Q: The target is a PadR-like family transcriptional regulator from Actinomycetota, and the binder is a minibinder of 68 residues.
Target sequence: MTNEDRRPVWLRGVLDFCLLALLADGEAYGYELARRLEEHGLGTVPGGSLYPALLRREKLGHLRAEWRAGEGGPGRKYYAITPTGRAALEREAVAWRGFAAGVEATITGVAAR
Starting binder sequence: SLFERYVKLLKENFPKLTDSEAEEIVSDVLSDLEENKDDFPDFHDSDEEIVIAMLFDYAFDLLAKQNQ

Structure prediction before any mutation:
């Protein structure tokens, strides 16, 4: 009965990095970012993880946010990457690629069908 | 209470929400935050702006589904 999806456990450590990478391609609001993560095969991200991760990067100065009004209604909070965020993303992407290669090398001998 | 404040805020900004729908959104947001609290030790209830962003996005999503 139990199908254990490990993606939430793995994503927990890299969520804010992934969000920063998505925002490098254009500004977005939280729900839109969640959808894009799912499209990349990373699974469903709870709002309770997504929004605190965005806040963390905003507090570091890697993201800037603003409210944009809707037509005759409430607005949404949009996020955009900053120059400091782009610099951080570039460094982190280099480090991540080295780490990911190490993980792949470690599991190379695990049989696949 | 904090719950009652957020319900009031949602109804003021989203008049189409029923009382039950507004209460459910607030309950879901607070539950989502509590379930993930240990992963974000620097996140506090005082970070109200991000909670409001969650509430509004959840409200938009619910109302969009009702129009399909």
């Amino acid at each position: 009965m139990t199908n254990e999806d490990r993606r939430p456990v793995w994503l927990r450590g890299v969520l804010d990095f992934c969000l920063l990478a998505l925002l490098a391609d254009g500004e977005a609001y939280g729900y839109e970012l969640a959808r894009r993560l799912e499209e990349h095969g990373l699974g469903t991200v709870p709002g309770g993880s997504l929004y605190p991760a965005l806040l963390r990067r905003e507090k570091l100065g890697h993201l800037r946010a603003e409210w944009r009004a809707g037509e005759g209604g409430p607005g949404r909070k949009y996020y955009a990457i900053t120059p400091t965020g782009r610099a951080a993303l570039e460094r982190e992407a280099v480090a991540w690629r080295g780490f990911a290669a190490g993980v792949e090398a470690t599991i190379t001998g695990v049989a696949a069908r | 209470s904090l719950f009652e404040r957020y319900v009031k805020l949602l109804k003021e900004n989203f008049p189409k929400l029923t009382d039950s729908e507004a209460e459910e959104i607030v309950s879901d947001v607070l539950s989502d935050l509590e379930e993930n609290k240990d992963d974000f030790p620097d996140f506090h209830d005082s970070d109200e702006e991000i909670v409001i962003a969650m509430l509004f996005d959840y409200a938009f999503d619910l109302l969009a589904k009702q129009n399909q």
Every structure and every binding outcome discussed here comes from a structure prediction model, not from a measurement. The starting design is the current lead. The first round edits its second helix twice, Leu33Glu and Asp39Tyr. What did the old residues do, and what follows?

A: In the current lead, binder Leu33 rests against target Pro52, while binder Asp39 touches target Arg12 and forms a salt bridge with it. With both edits in place, predicted affinity falls sharply, so the lead stays as it was. Glu33 has no lasting contact with the target, and Tyr39 still touches Arg12 but without the salt bridge. A likely reason is that a charged side chain suits Pro52 poorly and an uncharged one cannot pair with Arg12, though the round doesn't separate the two edits.

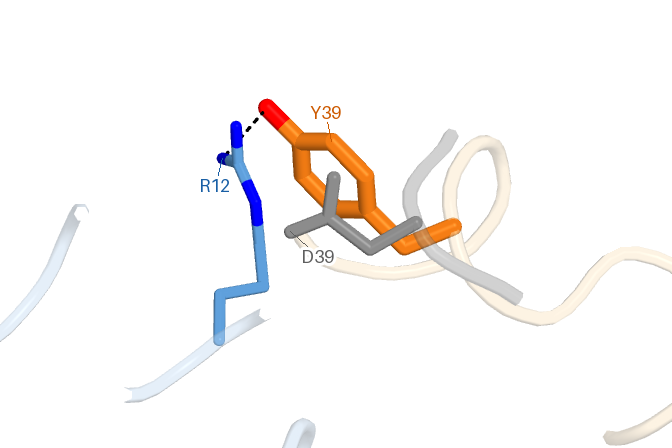
Asp39Tyr on the binder beside target Arg12, with the old side chain in gray, the new one in orange and the target residue in blue. These views use one predicted model apiece and draw its polar contacts as dashes; the discussion ignores those that don't recur across predictions.

Q: Next come Asn13Trp, in the first helix, and Phe14Val, in the loop just after it. What changes there?

A: Both old residues face target Pro74: Phe14 lies against it, and Asn13 only grazes it. The edited design is inferior by the score, and the lead is kept. Neither Trp13 nor Val14 holds a steady contact with the target. Valine is much smaller than phenylalanine, which may be why the touch on Pro74 disappears, but tryptophan's share of the loss can't be told apart.

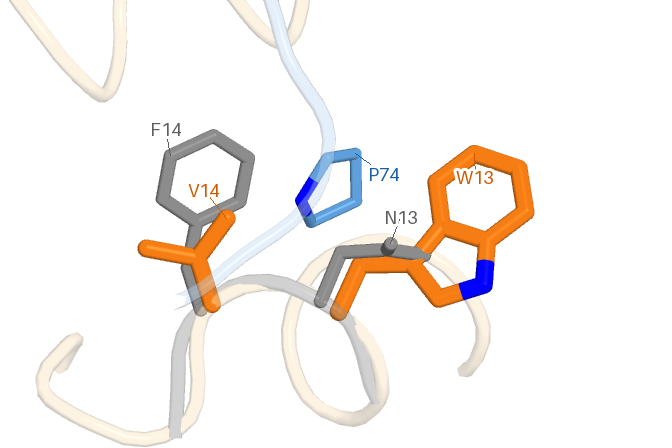
Asn13Trp and Phe14Val on the binder, shown with target Pro74.

Q: What about Asn13Lys together with Phe56Asp, the latter in the third helix?

A: Asn13 has the same marginal contact with target Pro74, and Phe56 sits against target Trp67 and Pro74. Predicted binding is reduced, and the lead again stands. Lys13 touches Pro74 as lightly as asparagine did. Asp56 still meets Trp67 but no longer reaches Pro74, and binder Ile52 and Glu49 lose their own contacts with Trp67. Probably a small, charged aspartate is a poor substitute for an aromatic ring beside tryptophan and proline.

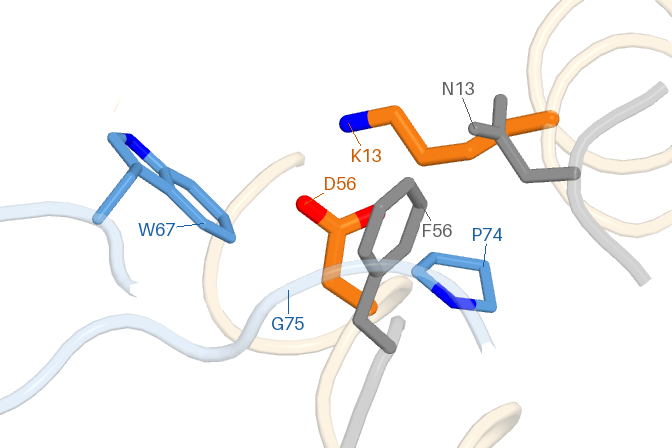
Asn13Lys and Phe56Asp on the binder, with target Trp67, Pro74 and Gly75.

Q: The following round puts leucine at two places, Asn36Leu in the second helix and Phe40Leu in the loop after it. What were those residues touching?

A: Asn36 lies against target Gly48 and hydrogen-bonds to target Ser49. Phe40 covers target Ser49, Pro52 and Ala53. The double edit is inferior by the score, so neither leucine is carried forward. Leu36 moves its contact to Pro52, and Leu40 touches Pro52 and Leu55. One plausible cause is that leucine at 36 offers nothing polar to Ser49, but with two edits at once this remains a guess.

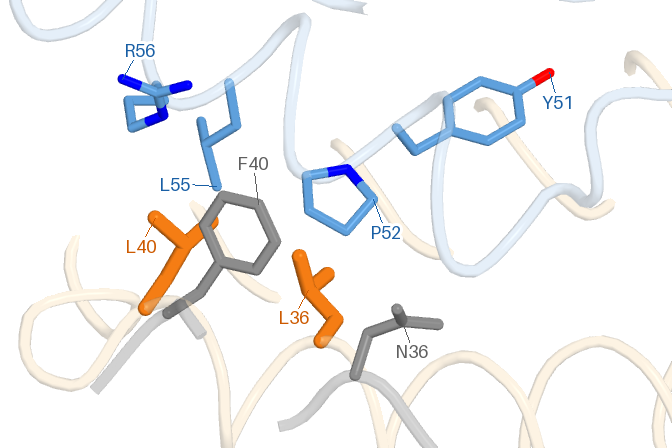
Asn36Leu and Phe40Leu, with the old binder laid onto the new pose, near target Tyr51, Pro52, Leu55 and Arg56.

Q: Now two edits in the third helix, Ala53Pro and Phe56Tyr. How do they compare with the current lead?

A: Ala53 touches target Trp67 and Lys77, and Phe56 touches Trp67 and Pro74. Here predicted affinity rises, and the design with Pro53 and Tyr56 becomes the current lead. Pro53 keeps both old contacts and adds target Tyr51, while Tyr56 keeps both of its own. Binder Glu49 gives up its contacts with Trp67 and Lys77 and turns to Leu55. The larger proline may simply cover more of the surface, and tyrosine preserves the aromatic ring, but the credit can't be divided between them.

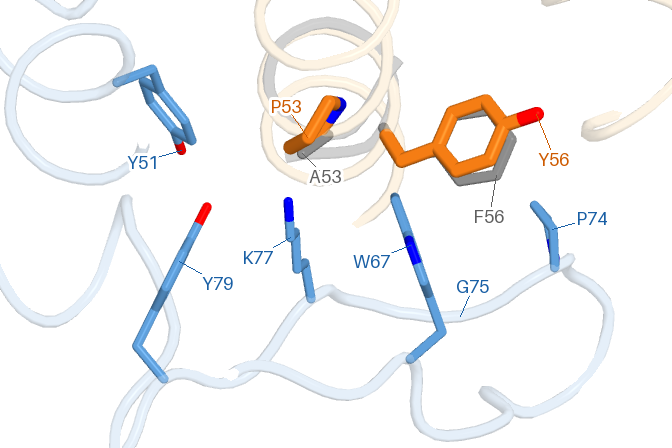
Ala53Pro and Phe56Tyr on the binder, with target Tyr51, Trp67, Pro74, Gly75, Lys77 and Tyr79.

Q: On that new lead, the third helix takes Asp57Val and Phe60His. What is at stake at those positions?

A: Asp57 is busy: it forms a salt bridge with target Arg76 and hydrogen bonds to Tyr51 and to the backbone of Tyr31. Phe60 lies over Gly70, Gly73, Gly75 and Arg76 of the target. Predicted binding is reduced by a wide margin, and the lead is unchanged. The model no longer settles on a trustworthy placement, so no new contacts can be read. Valine can neither pair with Arg76 nor hydrogen-bond through its side chain, which is the likelier trouble, though His60 came along with it.

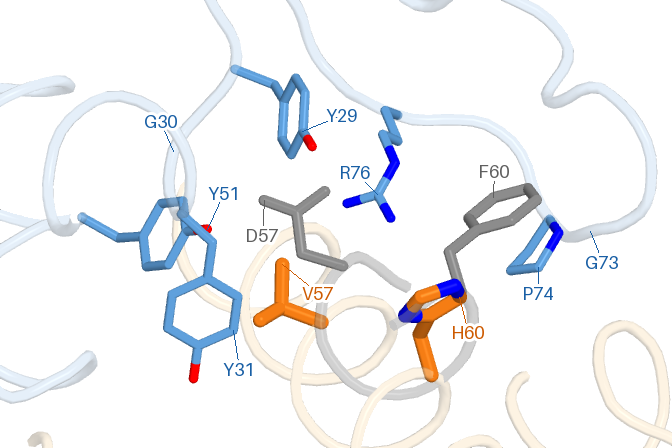
Asp57Val and Phe60His on the binder, with target Tyr29, Gly30, Tyr31, Tyr51, Gly73, Pro74 and Arg76.

Q: Phe14Arg, in the first loop, comes with Asp32Glu, in the second helix. Does either disturb the interface?

A: Phe14 lies against target Gly73 and Pro74, and Asp32 hydrogen-bonds to the backbone of target Gly47 and Gly48. Predicted binding is essentially unchanged, and the lead is kept. Arg14 now hydrogen-bonds to the backbone of Pro74 and Gly75, while Glu32 retains both of the hydrogen bonds aspartate made. It seems that a long polar side chain can stand in for the aromatic ring at 14, and that either acid serves at 32.

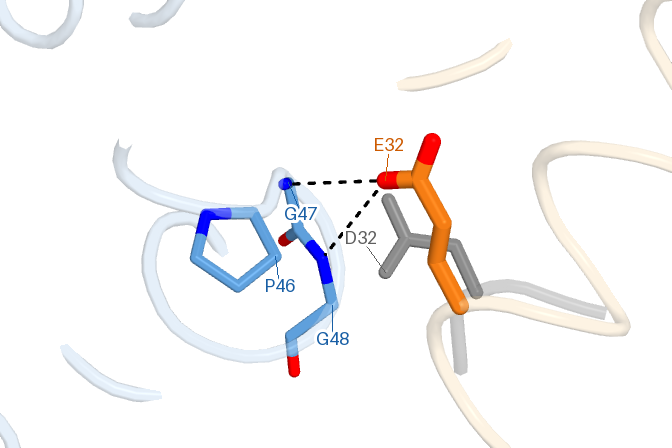
Asp32Glu on the binder, with target Pro46, Gly47 and Gly48.

Q: Pro53Asp and Phe60Thr are next, both in the third helix. What do they replace?

A: Pro53 touches target Tyr51, Trp67 and Lys77, and Phe60 still spans the glycines and Arg76. By the score, this version is level with the current lead, which therefore stays. Asp53 loses Trp67 but keeps Tyr51 and Lys77 and gains a hydrogen bond to target Tyr79. Thr60 holds on to Arg76 alone. The new polar contacts may offset the lost surface, and aspartate's charge is at least compatible with nearby Lys77.

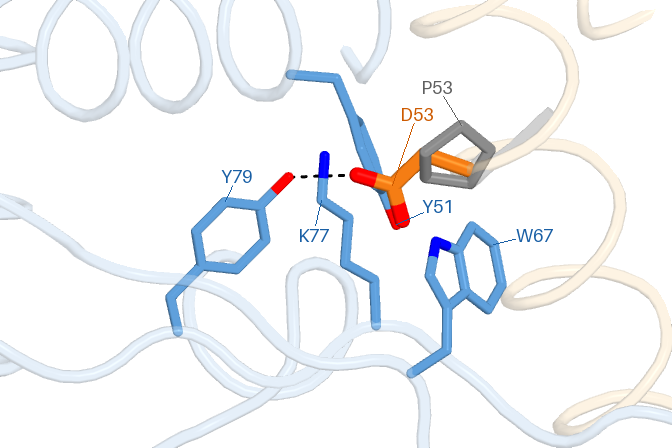
Pro53Asp on the binder, with target Tyr51, Trp67, Lys77 and Tyr79.

Q: What of two modest hydrophobic swaps, Phe40Leu in the loop and Ile50Val in the third helix?

A: Phe40 touches target Ser49, Pro52 and Ala53; Ile50 touches Pro52 and Leu55. Predicted affinity neither rises nor falls noticeably, and the lead remains. Leu40 meets the same three residues as phenylalanine, and Val50 keeps both old contacts while adding Tyr51. Hydrophobic character appears to be enough at both places, without a strict demand for one shape.

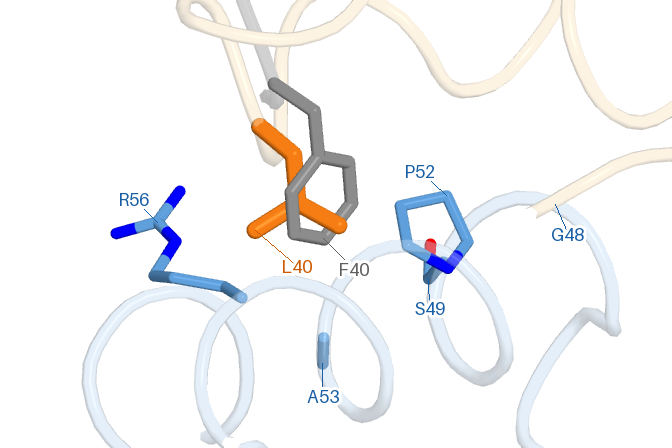
Phe40Leu on the binder, with target Gly48, Ser49, Pro52, Ala53 and Arg56.

Q: Another round returns to position 50 with Ile50Leu and to position 57 with Asp57Tyr. What happens to the contacts?

A: Before the edits, Ile50 touches target Pro52 and Leu55, and Asp57 holds Arg76, Tyr51 and the backbone of Tyr31. The result is far inferior by the score, and the lead stands. Leu50 touches Tyr51 and Pro52. Tyr57 still lies against Tyr31 and Tyr51, but its hydrogen bonds and the salt bridge are gone. The missing charge opposite Arg76 is the plainest explanation, since contact with the two tyrosines survives.

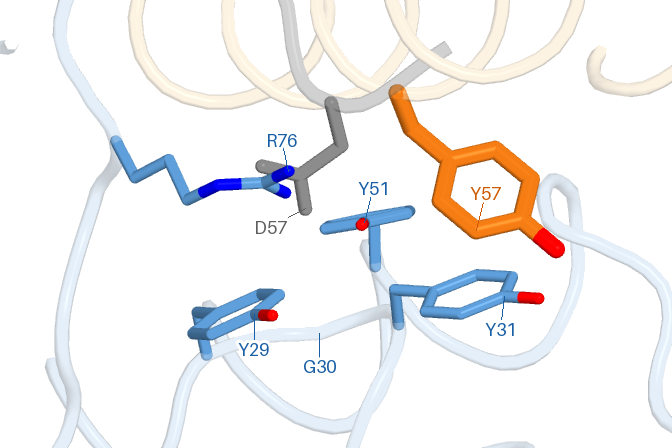
Asp57Tyr on the binder, with target Tyr29, Gly30, Tyr31, Tyr51 and Arg76.

Q: Staying in the third helix, what do Tyr58Met and Phe60Gln do?

A: Tyr58 has only a fleeting contact with target Gly47, whereas Phe60 covers Gly70, Gly73, Gly75 and Arg76. Predicted binding is improved, and Met58 and Gln60 join Pro53 and Tyr56 in the current lead. Met58 lies against target Tyr31. Gln60 keeps Arg76 and adds a hydrogen bond to the backbone of Pro74. A hydrophobic side chain beside Tyr31 and a polar one near exposed backbone both make sense, but the round doesn't show which matters more.

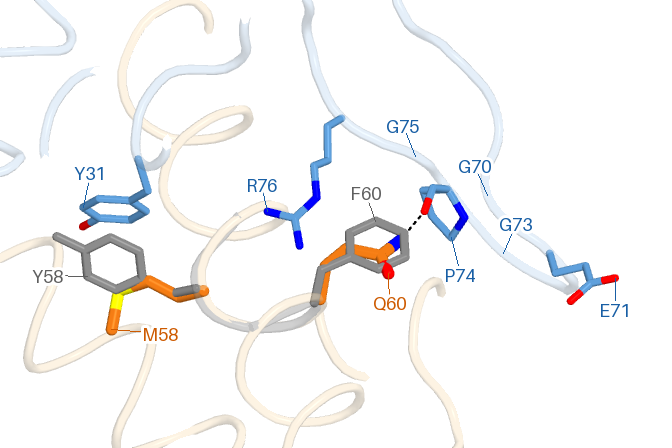
Tyr58Met and Phe60Gln on the binder, with target Tyr31, Gly70, Glu71, Gly73, Pro74, Gly75 and Arg76.

Q: Toward the end of that helix, the next edits are Ala64Gln and Asn67Gly. Were those residues in contact at all?

A: No, neither has a steady contact with the target. Even so, predicted affinity falls, and the lead is kept. Gln64 just reaches target Arg76, and Gly67 touches nothing. Elsewhere, binder Asp39 loses a hydrogen bond to target Ser49. These contacts don't explain the drop convincingly.

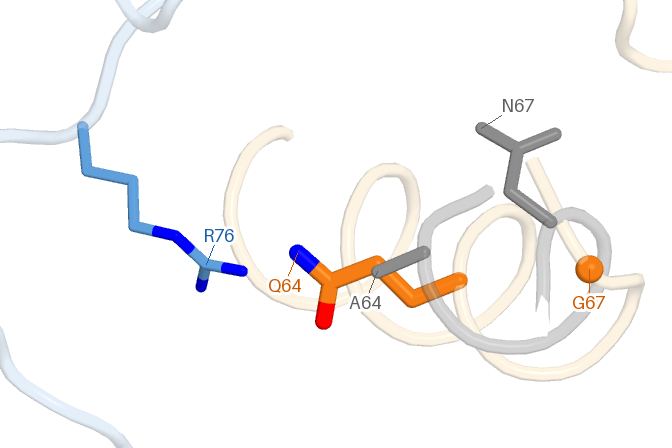
Ala64Gln and Asn67Gly on the binder, with target Arg76.

Q: Glu12Lys, in the first helix, is combined with Asp57Gln. What does the model make of that?

A: Glu12 has no lasting contact. Asp57 now touches target Tyr29 and Tyr31, hydrogen-bonds to Tyr51 and pairs with Arg76. Predicted binding is greatly reduced, so the lead does not change. The placement becomes too uncertain to read new contacts from. Glutamine is polar and can hydrogen-bond, but it has no charge to offer Arg76, which may be the difference.

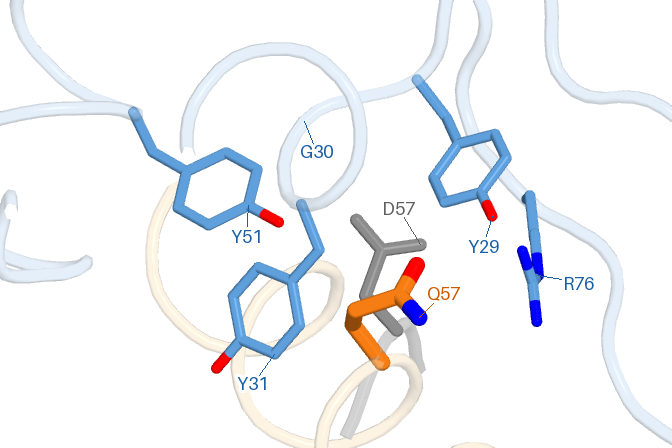
Asp57Gln on the binder, with target Tyr29, Gly30, Tyr31, Tyr51 and Arg76.

Q: The same Asp57Gln then appears with a different partner, Asp38Glu in the second helix. Does the partner alter the picture?

A: Asp38, like Glu12, has no steady contact, and Asp57 plays the role just described. The outcome is again far inferior by the score, the lead stays, and the model again finds no dependable placement. Since Asp57Gln is the edit common to both rounds, suspicion falls on it, and the lost negative charge remains the simplest reading.

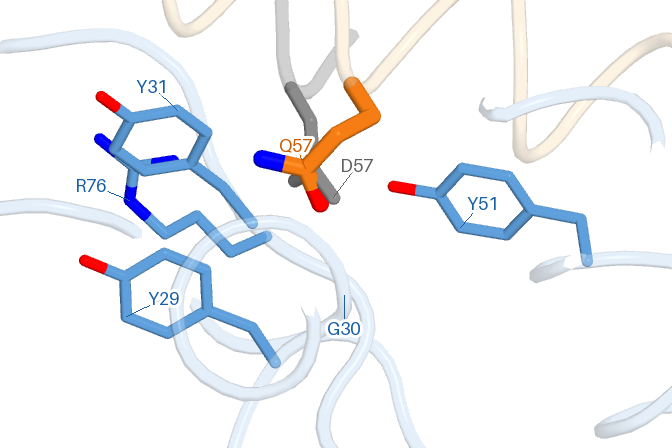
Asp57Gln on the binder, in the round with Asp38Glu, near target Tyr29, Gly30, Tyr31, Tyr51 and Arg76.

Q: What if the charge is kept, with Asp57Glu, while Ile50Ala trims the helix elsewhere?

A: Ile50 touches target Pro52 and Leu55, and Asp57 keeps its contacts with Tyr29, Tyr31, Tyr51 and Arg76. Predicted affinity falls, though less severely than in the other rounds that edit position 57, and the lead is retained. Glu57 preserves the salt bridge and the bond to Tyr51 and adds hydrogen bonds to the backbone of Gly30 and Tyr31. Ala50 touches Tyr51 and Leu55 but not Pro52. The smaller alanine may cost hydrophobic contact, yet glutamate's extra length could also contribute.

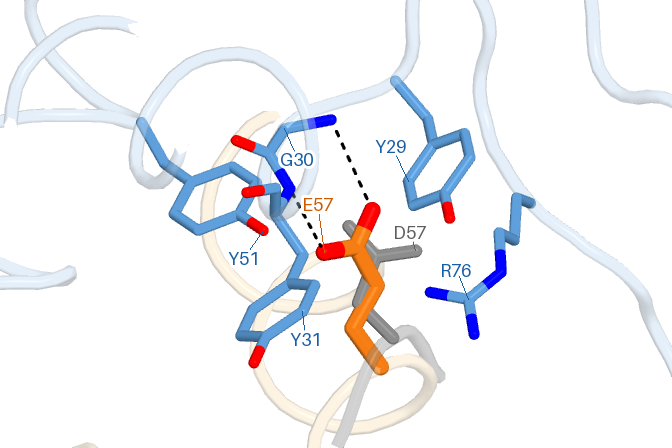
Asp57Glu on the binder, with target Tyr29, Gly30, Tyr31, Tyr51 and Arg76.

Q: Next, Phe40Ala in the loop is paired with Asn67Gly. How much does the big ring at 40 matter?

A: In this lead Phe40 touches only target Pro52, and Asn67 touches nothing. Predicted binding is unchanged, more or less, and the lead stays. Ala40 still meets Pro52, and Gly67 remains out of contact. Binder Asn36 loses its hydrogen bond to target Ser49 without a visible penalty. The ring seems to add little here, perhaps because alanine keeps the one contact it had.

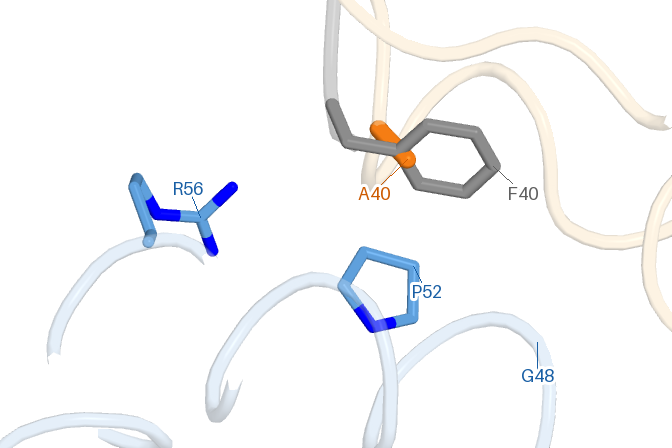
Phe40Ala on the binder, in the round with Asn67Gly, near target Gly48, Pro52 and Arg56.

Q: And Phe40Ala with Ala64Gln instead?

A: The old contacts are the same: Phe40 on target Pro52, nothing steady from Ala64. This design scores about level with the current lead, which is kept. Ala40 again touches Pro52, and Gln64 now hydrogen-bonds to target Arg76. That added bond brings no clear gain, possibly because binder Asn36 again loses its bond to Ser49.

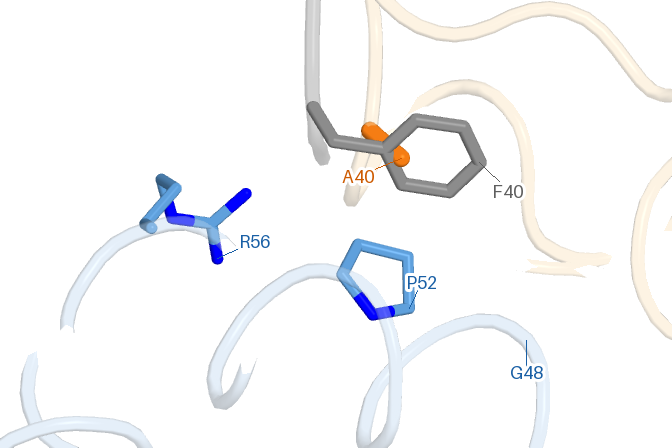
Phe40Ala on the binder, in the round with Ala64Gln, near target Gly48, Pro52 and Arg56.

Q: Glu49Ala and Pro53Ile both fall in the third helix. What do they do?

A: Glu49 touches target Leu55 and forms a salt bridge with Lys59, while Pro53 touches Tyr51, Trp67 and Lys77. Predicted affinity falls steeply, and the lead is not replaced. Ala49 has no steady contact, whereas Ile53 meets the same three residues as proline. That points toward the lost charge pairing with Lys59, without clearing isoleucine of blame.

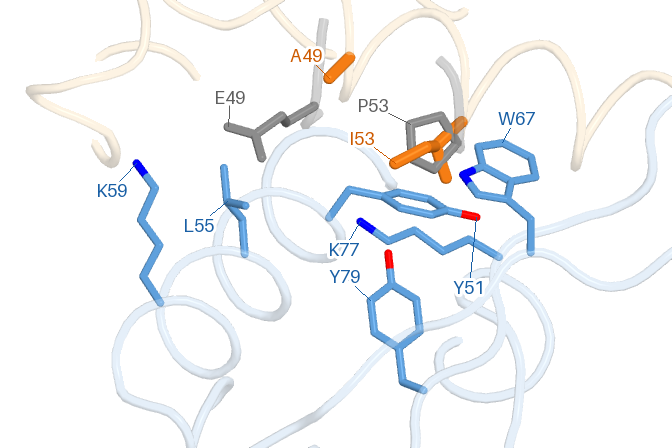
Glu49Ala and Pro53Ile on the binder, with target Tyr51, Leu55, Lys59, Trp67, Lys77 and Tyr79.

Q: Which design is best overall?

A: It is the lead carrying Ala53Pro, Phe56Tyr, Tyr58Met and Phe60Gln, and it is far superior to the starting design by the score.
Best binder sequence: SLFERYVKLLKENFPKLTDSEAEEIVSDVLSDLEENKDDFPDFHDSDEEIVIPMLYDMAQDLLAKQNQ

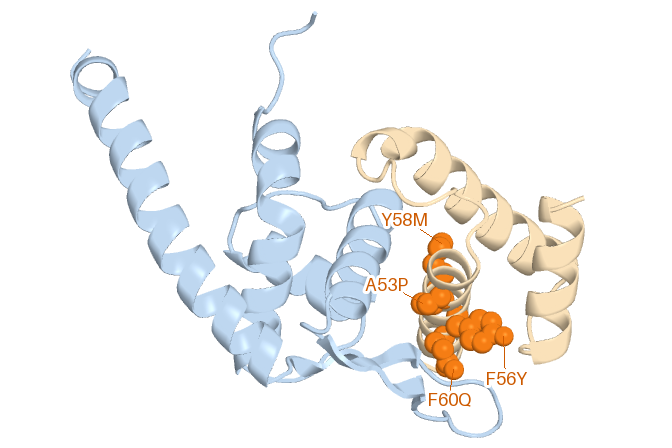
The whole complex of the best design, target in pale blue and binder in pale orange, with the side chains that differ from the start shown as orange spheres.

Q: So what does this target want from a binder?

A: The predictions favor acids opposite its basic residues. Binder Asp57, facing target Arg76 and Tyr51, has the strongest case: valine, tyrosine and glutamine all come with large predicted losses, and glutamate with a smaller one, though always alongside another edit. Asp39 facing Arg12 and Glu49 facing Lys59 look valuable too, each on the evidence of one double edit. At 32, aspartate or glutamate can bond to the backbone of Gly47 and Gly48.

Around target Trp67 and Pro74, an aromatic side chain at 56 is favored over aspartate. Position 14 appears to accept phenylalanine or arginine, while valine loses contact. Proline at 53 belongs to the best design, yet aspartate is tolerated there beside Thr60. Methionine at 58 and glutamine at 60 arrive together, so they are best kept as a pair.

Against target Pro52 and Leu55, isoleucine or valine suits position 50, and alanine is doubtful. Position 40 is forgiving: leucine and alanine each hold level in some pairing. Leucine at 36 is a risk, but its cause is unsettled, since the bond from Asn36 to Ser49 can vanish without a predicted cost.

What to avoid, then, is removing the acids at 57, 39 or 49, or putting a charge at 33, against Pro52. Edits at 64 and 67 offer no predicted benefit, and together they do worse for reasons the contacts leave open.